The starting design is a 65-residue helical minibinder that lays its second and fourth helices against a DUF2384 domain-containing protein from Aeromonas.

Target: MPCDPLGAHQWIVAGVAPDIVYRLAELMKTDVGTVCQWADIGQSTLARKLRIAAPLSISQGARVYGVAQALDAALVFHRNDTVKTLSWLNRTAWGLGGVAPAKLLATPMGVQAVVDLVGRIRHGVCL

Starting design: DEEIMRRILRALRSGDPLELYDILFRLAFKDPSFLEEYERRLAGRMSPSEQEIYRKVAEIVLADV

This is the structural model for those sequences.
């Protein structure tokens, strides 16, 4: 999955395979329904696209890419501890407008807020 | 007060700067001067490295509030 904006655009418009959602659930040691909630993708829609080998829509692929970005940043911050990462994602963050970070992952602006906060604290305190 | 100070120390000692950020954000949202006041109150109970982390997180909080 590309890290640069142009590579990410090309990856998304080429059609993101729906199995990426299952890989993210495995990465986080959580269920597919949780990842679907983060990305605002219906589980029945995901199951159908997997069954017929159809790609995610551009908007769905973009949301999954954003979720992956936020998960990567949070995992790096927590030294790949999935338990701590999930705990933080579900905890109210007052610097993010008083919501849990997991509630911000379906929009690119929410993803940016999460990644930016984690990154600034990580680099500011030399973690 | 004492509960807030205990939470700050716990966040510092457990190495949880995201929790520290959340605590200090809430304090600074009420009154930014609380960050300096609590630093003074805690100065004798923080190691030099803990105090440096406190200052760095406080600086980020003040830019965000």

On helix 2, the binder's Pro17, Leu18 and Tyr21 cover a hydrophobic patch that includes the target's Phe77, Trp88, Leu117 and Ile121, while its Asp22, Phe25 and Arg26 gather around Trp94 in a target loop. On helix 4, its Ile53, Lys56 and Ile60 follow the target helix from Val125 to Ile121. Salt bridges join binder Asp16 to target Arg91 and binder Asp64 to target Arg120. All structures are models, and every statement about binding is a prediction, not a measurement. Substitutions are always in the binder, and each trial builds on the best design so far, the working design.

Under Glu19Thr/Tyr21Phe, the first trial, predicted affinity falls. On helix 2, Thr19 hydrogen-bonds to the target's Arg91, which the glutamate only grazed, and Phe21 keeps the tyrosine's packing on target Gly95, Leu117 and Ile121. These contacts do not explain the loss. Removing a negative charge near the arginine could matter, as could losing the tyrosine hydroxyl.

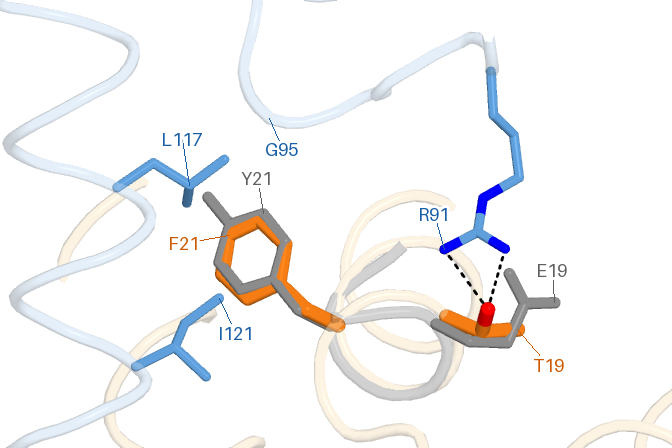
Glu19Thr/Tyr21Phe, with old side chains in gray, new ones in orange, and target Arg91, Gly95, Leu117 and Ile121 in blue. Dashes in these pictures mark polar contacts in a single prediction; the text follows the consensus of the predictions, so the two can differ.

Leu18Ile/Phe25Lys sharply reduces the computed affinity. Leu18 packed on the target's Phe77 and Trp88, and Phe25 on its Trp94 and Gly95; the variant cannot be placed with confidence. Isoleucine branches closer to the backbone than leucine, and lysine puts a charge where a flat ring lay, so either could spoil the fit.

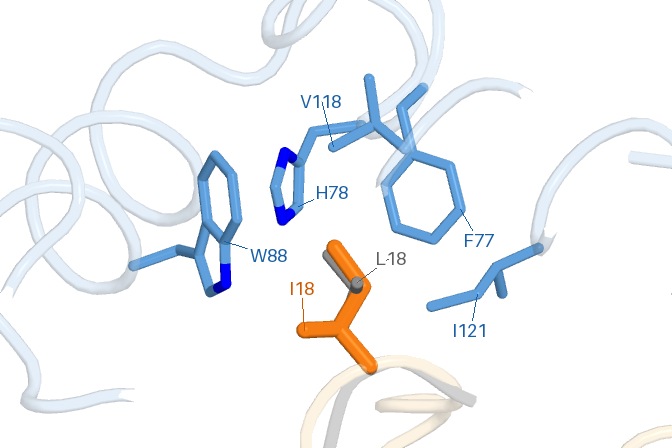
Leu18Ile beside target Phe77, Trp88 and Ile121.

According to the prediction, Pro17Ala makes the binder better at holding the target. At the start of helix 2, proline packed on target Phe77, Ile121 and Leu127, whereas alanine only brushes Phe77, Ile121 and Val125. Binder Lys56 also loses its contact with target Gly124. Lighter contact is no obvious reason for a gain, though a small residue may let its neighbors settle. Ala17 enters the working design.

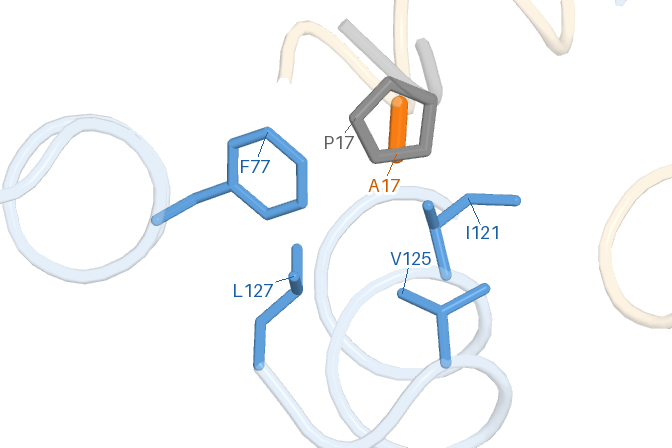
Pro17Ala with target Phe77, Ile121, Val125 and Leu127.

With Arg45Gln, the binder is expected to bind about as before. Neither side chain at this loop position makes steady contact with the target, and Arg45 stays.

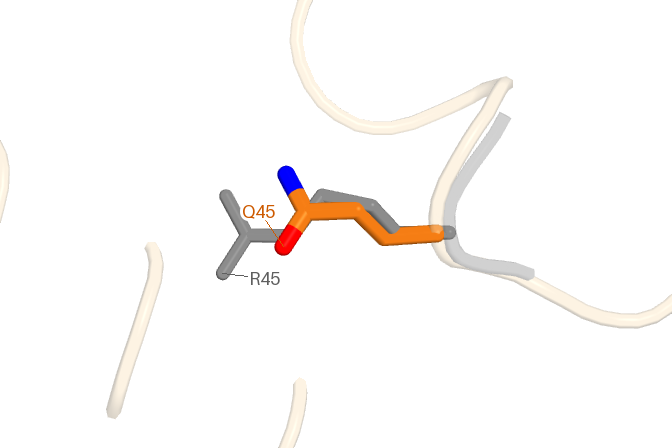
Arg45Gln, with no target residue close enough to draw.

If Leu18Met/Tyr21Phe/Ile60Arg is introduced, the predicted result is severe impairment. The original residues all packed on the target's Ile121, with Leu18 also reaching its Phe77 and Trp88, and the variant has no reliable pose. A flexible methionine and a charged arginine may both suit this nonpolar surface poorly, but the blame cannot be divided among the substitutions.

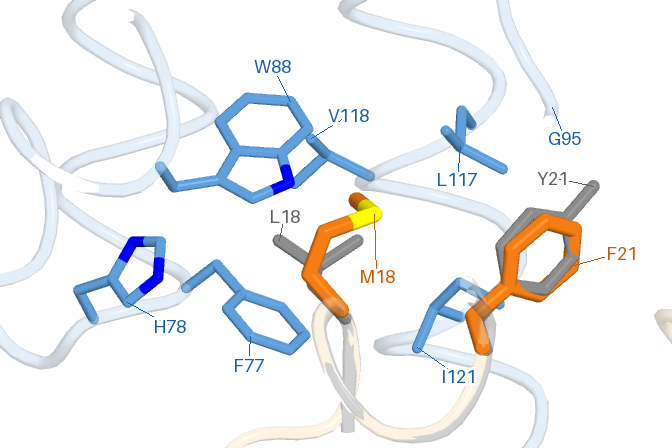
Leu18Met/Tyr21Phe laid onto the earlier pose, near target Phe77, Trp88, Leu117 and Ile121.

Leu18Tyr is modeled as far looser than the working design. This single substitution is enough to leave the binding mode uncertain. The space among target Phe77, Trp88 and Ile121 probably fits leucine too closely to accept a long ring with a polar tip. Together with the isoleucine and methionine variants, this suggests that shape matters here as well as hydrophobicity.

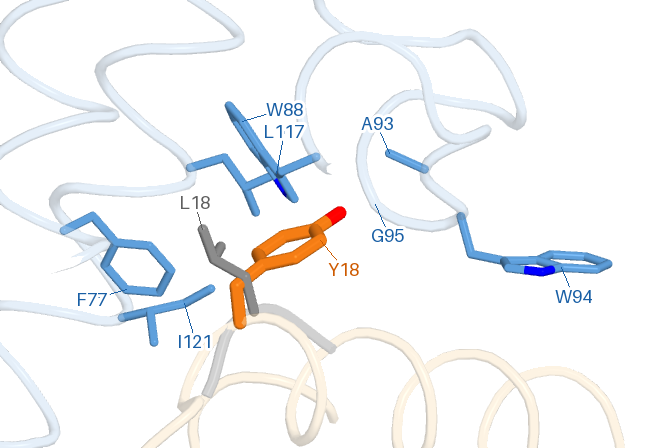
Leu18Tyr among target Phe77, Trp88, Leu117 and Ile121.

Under Asp22Asn/Ile53Thr, predicted affinity rises. Asp22 hydrogen-bonded to the backbone of target Trp94 and packed on that residue. Asn22 keeps this, adds a hydrogen bond to the backbone of target Thr92, and packs on the neighboring Ala93. An amide can donate as well as accept hydrogen bonds, which suits an exposed loop backbone. On helix 4, Thr53 grazes target Val125 just as isoleucine had come to do. Asparagine is thus the likelier cause, although it is not tested alone, and both are carried forward.

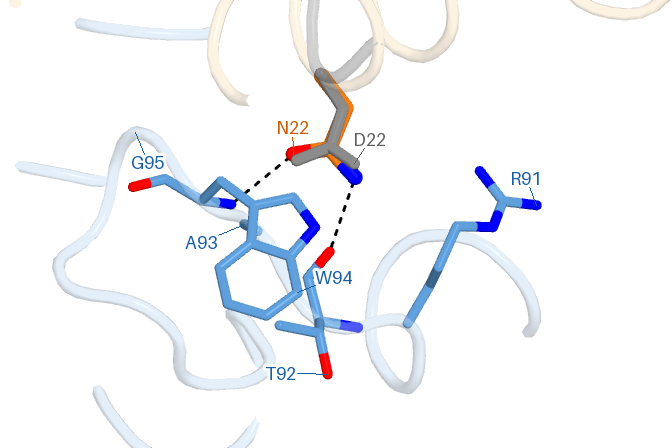
Asp22Asn against the target stretch from Arg91 to Gly95.

Phe29Gln/Lys30Gln enhances the computed affinity. Neither original residue, late in helix 2, touched the target steadily. Gln29 now lightly meets target Trp94, while Gln30 stays clear. So faint a contact hardly explains the gain, but both glutamines join the working design.

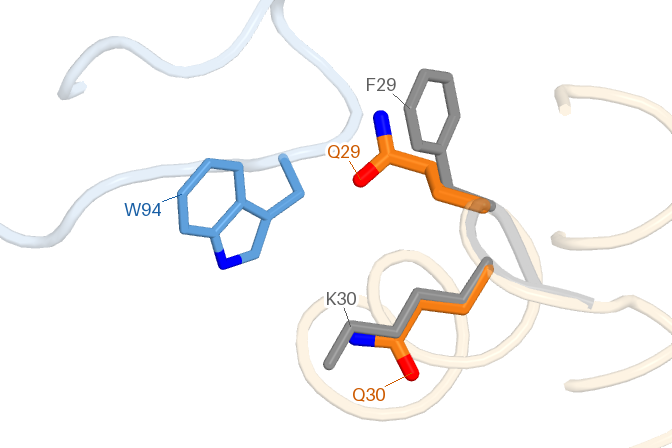
Phe29Gln/Lys30Gln near target Trp94.

By prediction, Asp31Gly/Leu35Val leaves the binder no better or worse at holding the target. These positions, in a loop and on helix 3, lie off the interface before and after. Binder Tyr21 stops packing on target Gly95, and binder Asn22 on target Trp94, at no evident cost. The pair is not kept.

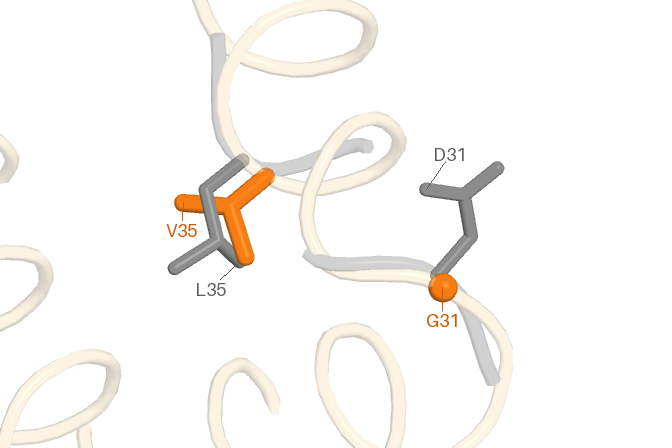
Asp31Gly/Leu35Val, with no target residue near enough to show.

With Asp1Ser/Arg7Gln/Arg41Ala, the binder is expected to bind worse. These positions, at the N-terminus and on helices 1 and 3, make no steady target contact in either form. Binder Tyr21 again slips off target Gly95, but that was harmless in the previous trial, so the contacts leave this drop unexplained.

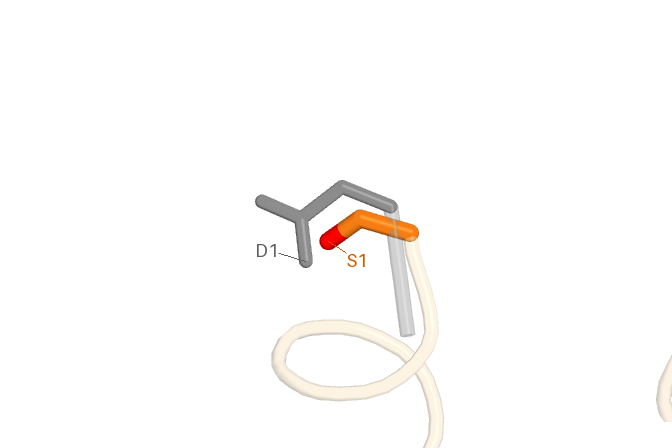
Asp1Ser, with no target residue in drawing range.

When Arg45Gln is introduced into the present working design, the predicted verdict is again no real change. The loop residue still has no lasting contact with the target, and the arginine remains.

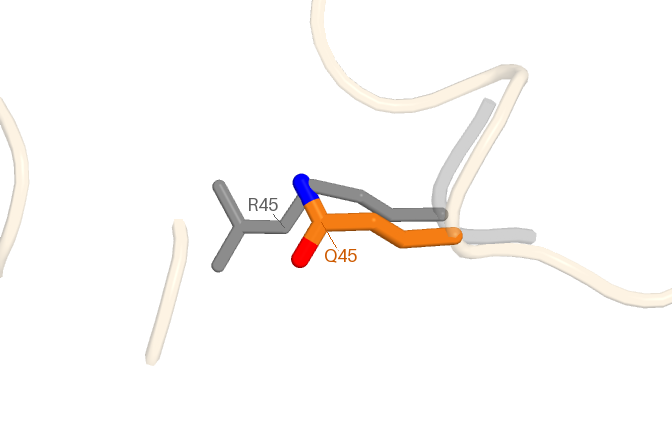
Arg45Gln, with no target residue nearby to draw.

Arg7Gln/Leu35Val/Glu59Ala is modeled as tighter than the working design. None of these positions, on helices 1, 3 and 4, steadily touches the target before or after. Binder Val57, however, now packs on target Val125, while binder Tyr21 leaves target Gly95, so helix 4 may have shifted a little. Only Glu59Ala is new to the run, but the others appeared with different partners, so it cannot take sole credit. All three are kept.

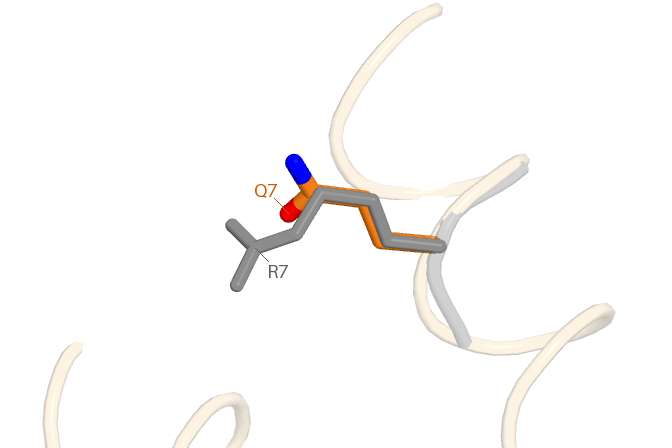
Arg7Gln, with no target residue close enough to appear.

Under Asn22Tyr/Arg26Asn/Lys56Arg, predicted affinity drops steeply. Asn22 bonded to the target loop's backbone, Arg26 packed on target Trp94, and Lys56 on target Val125; no trustworthy pose remains. Tyrosine is unlikely to reproduce the amide's close hydrogen bonds, and asparagine at 26 may be too short to reach the tryptophan, though no single cause is established.

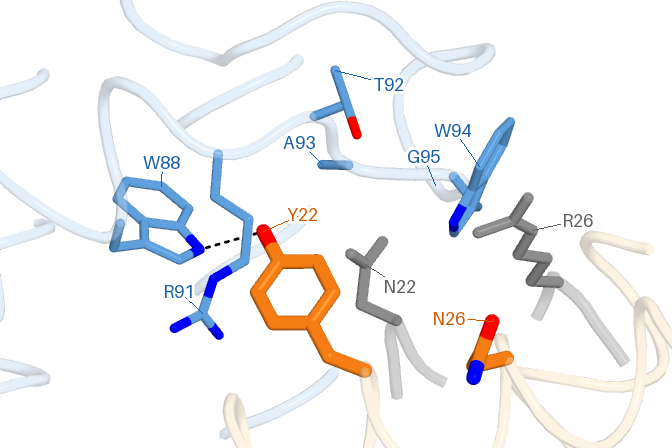
Asn22Tyr/Arg26Asn beside target Arg91, Thr92, Ala93 and Trp94.

Arg26Lys is essentially neutral for computed affinity. Lysine packs on target Trp94 as arginine did, and binder Tyr21 regains target Gly95. Either long, positively charged side chain seems able to lie against the indole ring. The working design retains Arg26.

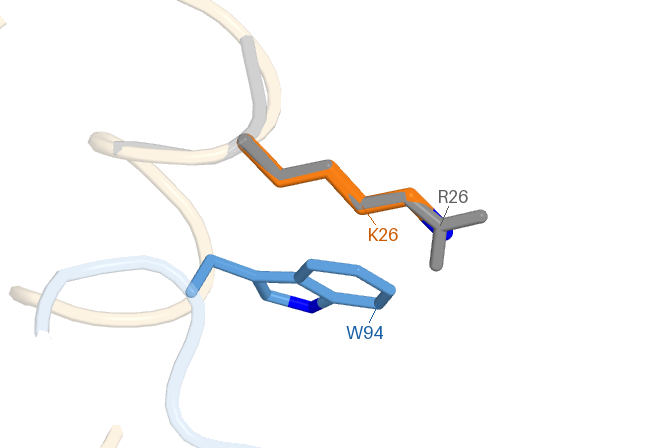
Arg26Lys next to target Trp94.

According to the prediction, Ala17Ile/Gln51Ala makes the binder worse at holding the target. Ile17 packs on target Phe77 and Val125, which alanine only skimmed, while position 51 on helix 4 stays out of contact. Binder Asp16 forms a salt bridge with target Arg91, but binder Leu18 loses target Val118, and binder Ile60 trades target Ile121 for Gly124. The branched side chain may be wedging its neighbors away from better packing.

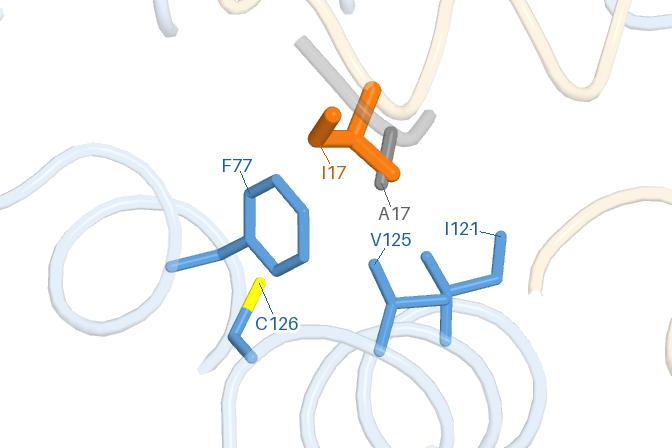
Ala17Ile with target Phe77, Ile121, Val125 and Cys126.

With Lys56Asp/Asp64Trp, the binder is expected to bind much worse. On helix 4, Lys56 packed on target Val125 and Asp64 paired with target Arg120; the variant's placement is uncertain. Aspartate lacks lysine's long nonpolar stem and tryptophan cannot form a salt bridge, so both are plausible causes.

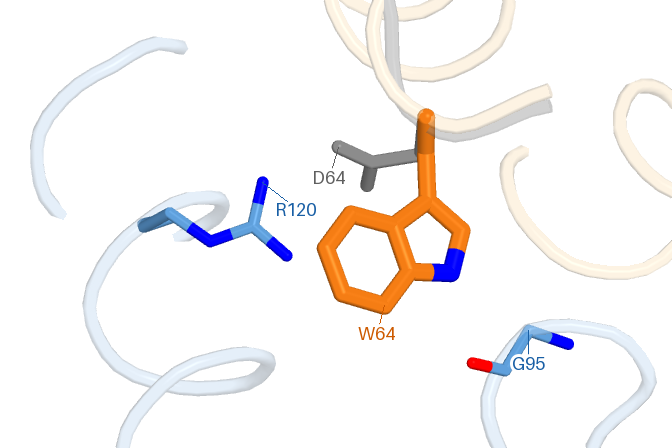
Asp64Trp laid onto the earlier pose, near target Gly95 and Arg120.

If Ala17Pro/Ser49Arg is introduced, the prediction is for little change. Proline packs on target Phe77, Ile121 and Val125 more fully than alanine, binder Leu18 loses target Val118, and position 49 on helix 4 stays off the interface. Alanine's earlier advantage may therefore depend on its surroundings, or be offset here by Arg49. The working design is unchanged.

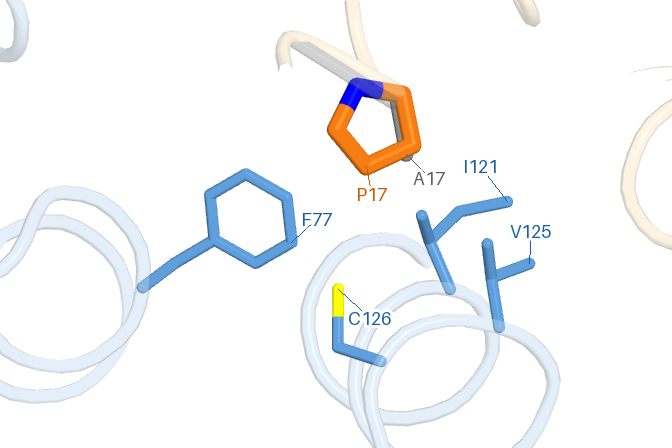
Ala17Pro against target Phe77, Ile121, Val125 and Cys126.

Tyr21Leu is modeled as far looser than the working design. Tyrosine packed on target Leu117 and Ile121, and leucine alone is enough to remove any dependable pose. It probably lacks the ring's reach and flat face. Since the phenylalanine variants also lost ground, though never as single substitutions, the hydroxyl may contribute too.

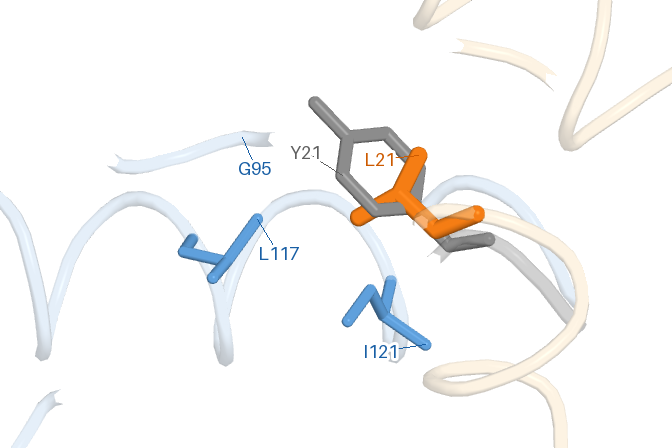
Tyr21Leu near target Gly95, Leu117 and Ile121.

The best design overall is the one reached with Arg7Gln/Leu35Val/Glu59Ala, which also carries Pro17Ala, Asp22Asn/Ile53Thr and Phe29Gln/Lys30Gln. Its interface is confidently modeled, and its predicted binding is far better than that of the starting design.

Final design: DEEIMRQILRALRSGDALELYNILFRLAQQDPSFVEEYERRLAGRMSPSEQETYRKVAAIVLADV

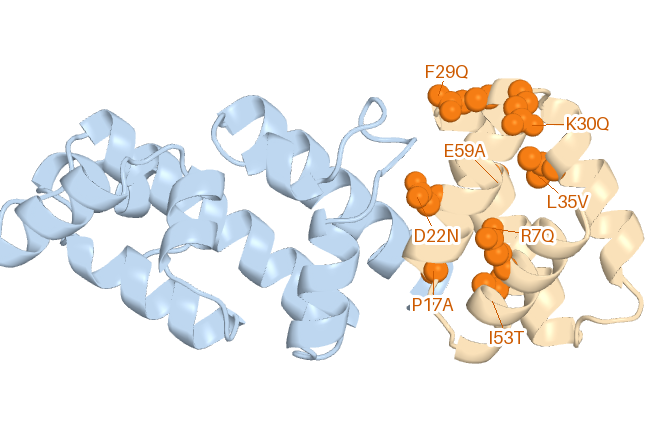
The final complex, with the target pale blue, the binder pale orange, and side chains that differ from the start as orange spheres.

For this target, the predictions favor a closely fitted hydrophobic center on binder helix 2: leucine at 18 against target Phe77, Trp88, Val118 and Ile121, tyrosine at 21 over target Leu117 and Ile121, and a compact residue, alanine or proline, at 17. The target loop is best met by asparagine at binder position 22 for backbone hydrogen bonds, with phenylalanine at 25 and arginine or lysine at 26 against target Trp94. On helix 4, the favored design uses Lys56's stem and Val57 to cover target Val125, and Ile60 to cover target Ile121. Its acidic Glu19 and Asp64 pair with target Arg91 and Arg120.

The clearest things to avoid are tyrosine at binder position 18 and leucine at 21. On the weaker evidence of combined substitutions, the predictions also disfavor positive charge at 25 or 60, extra bulk at 17 or 22, shortening 26 or 56, and removing the acids at 19 or 64.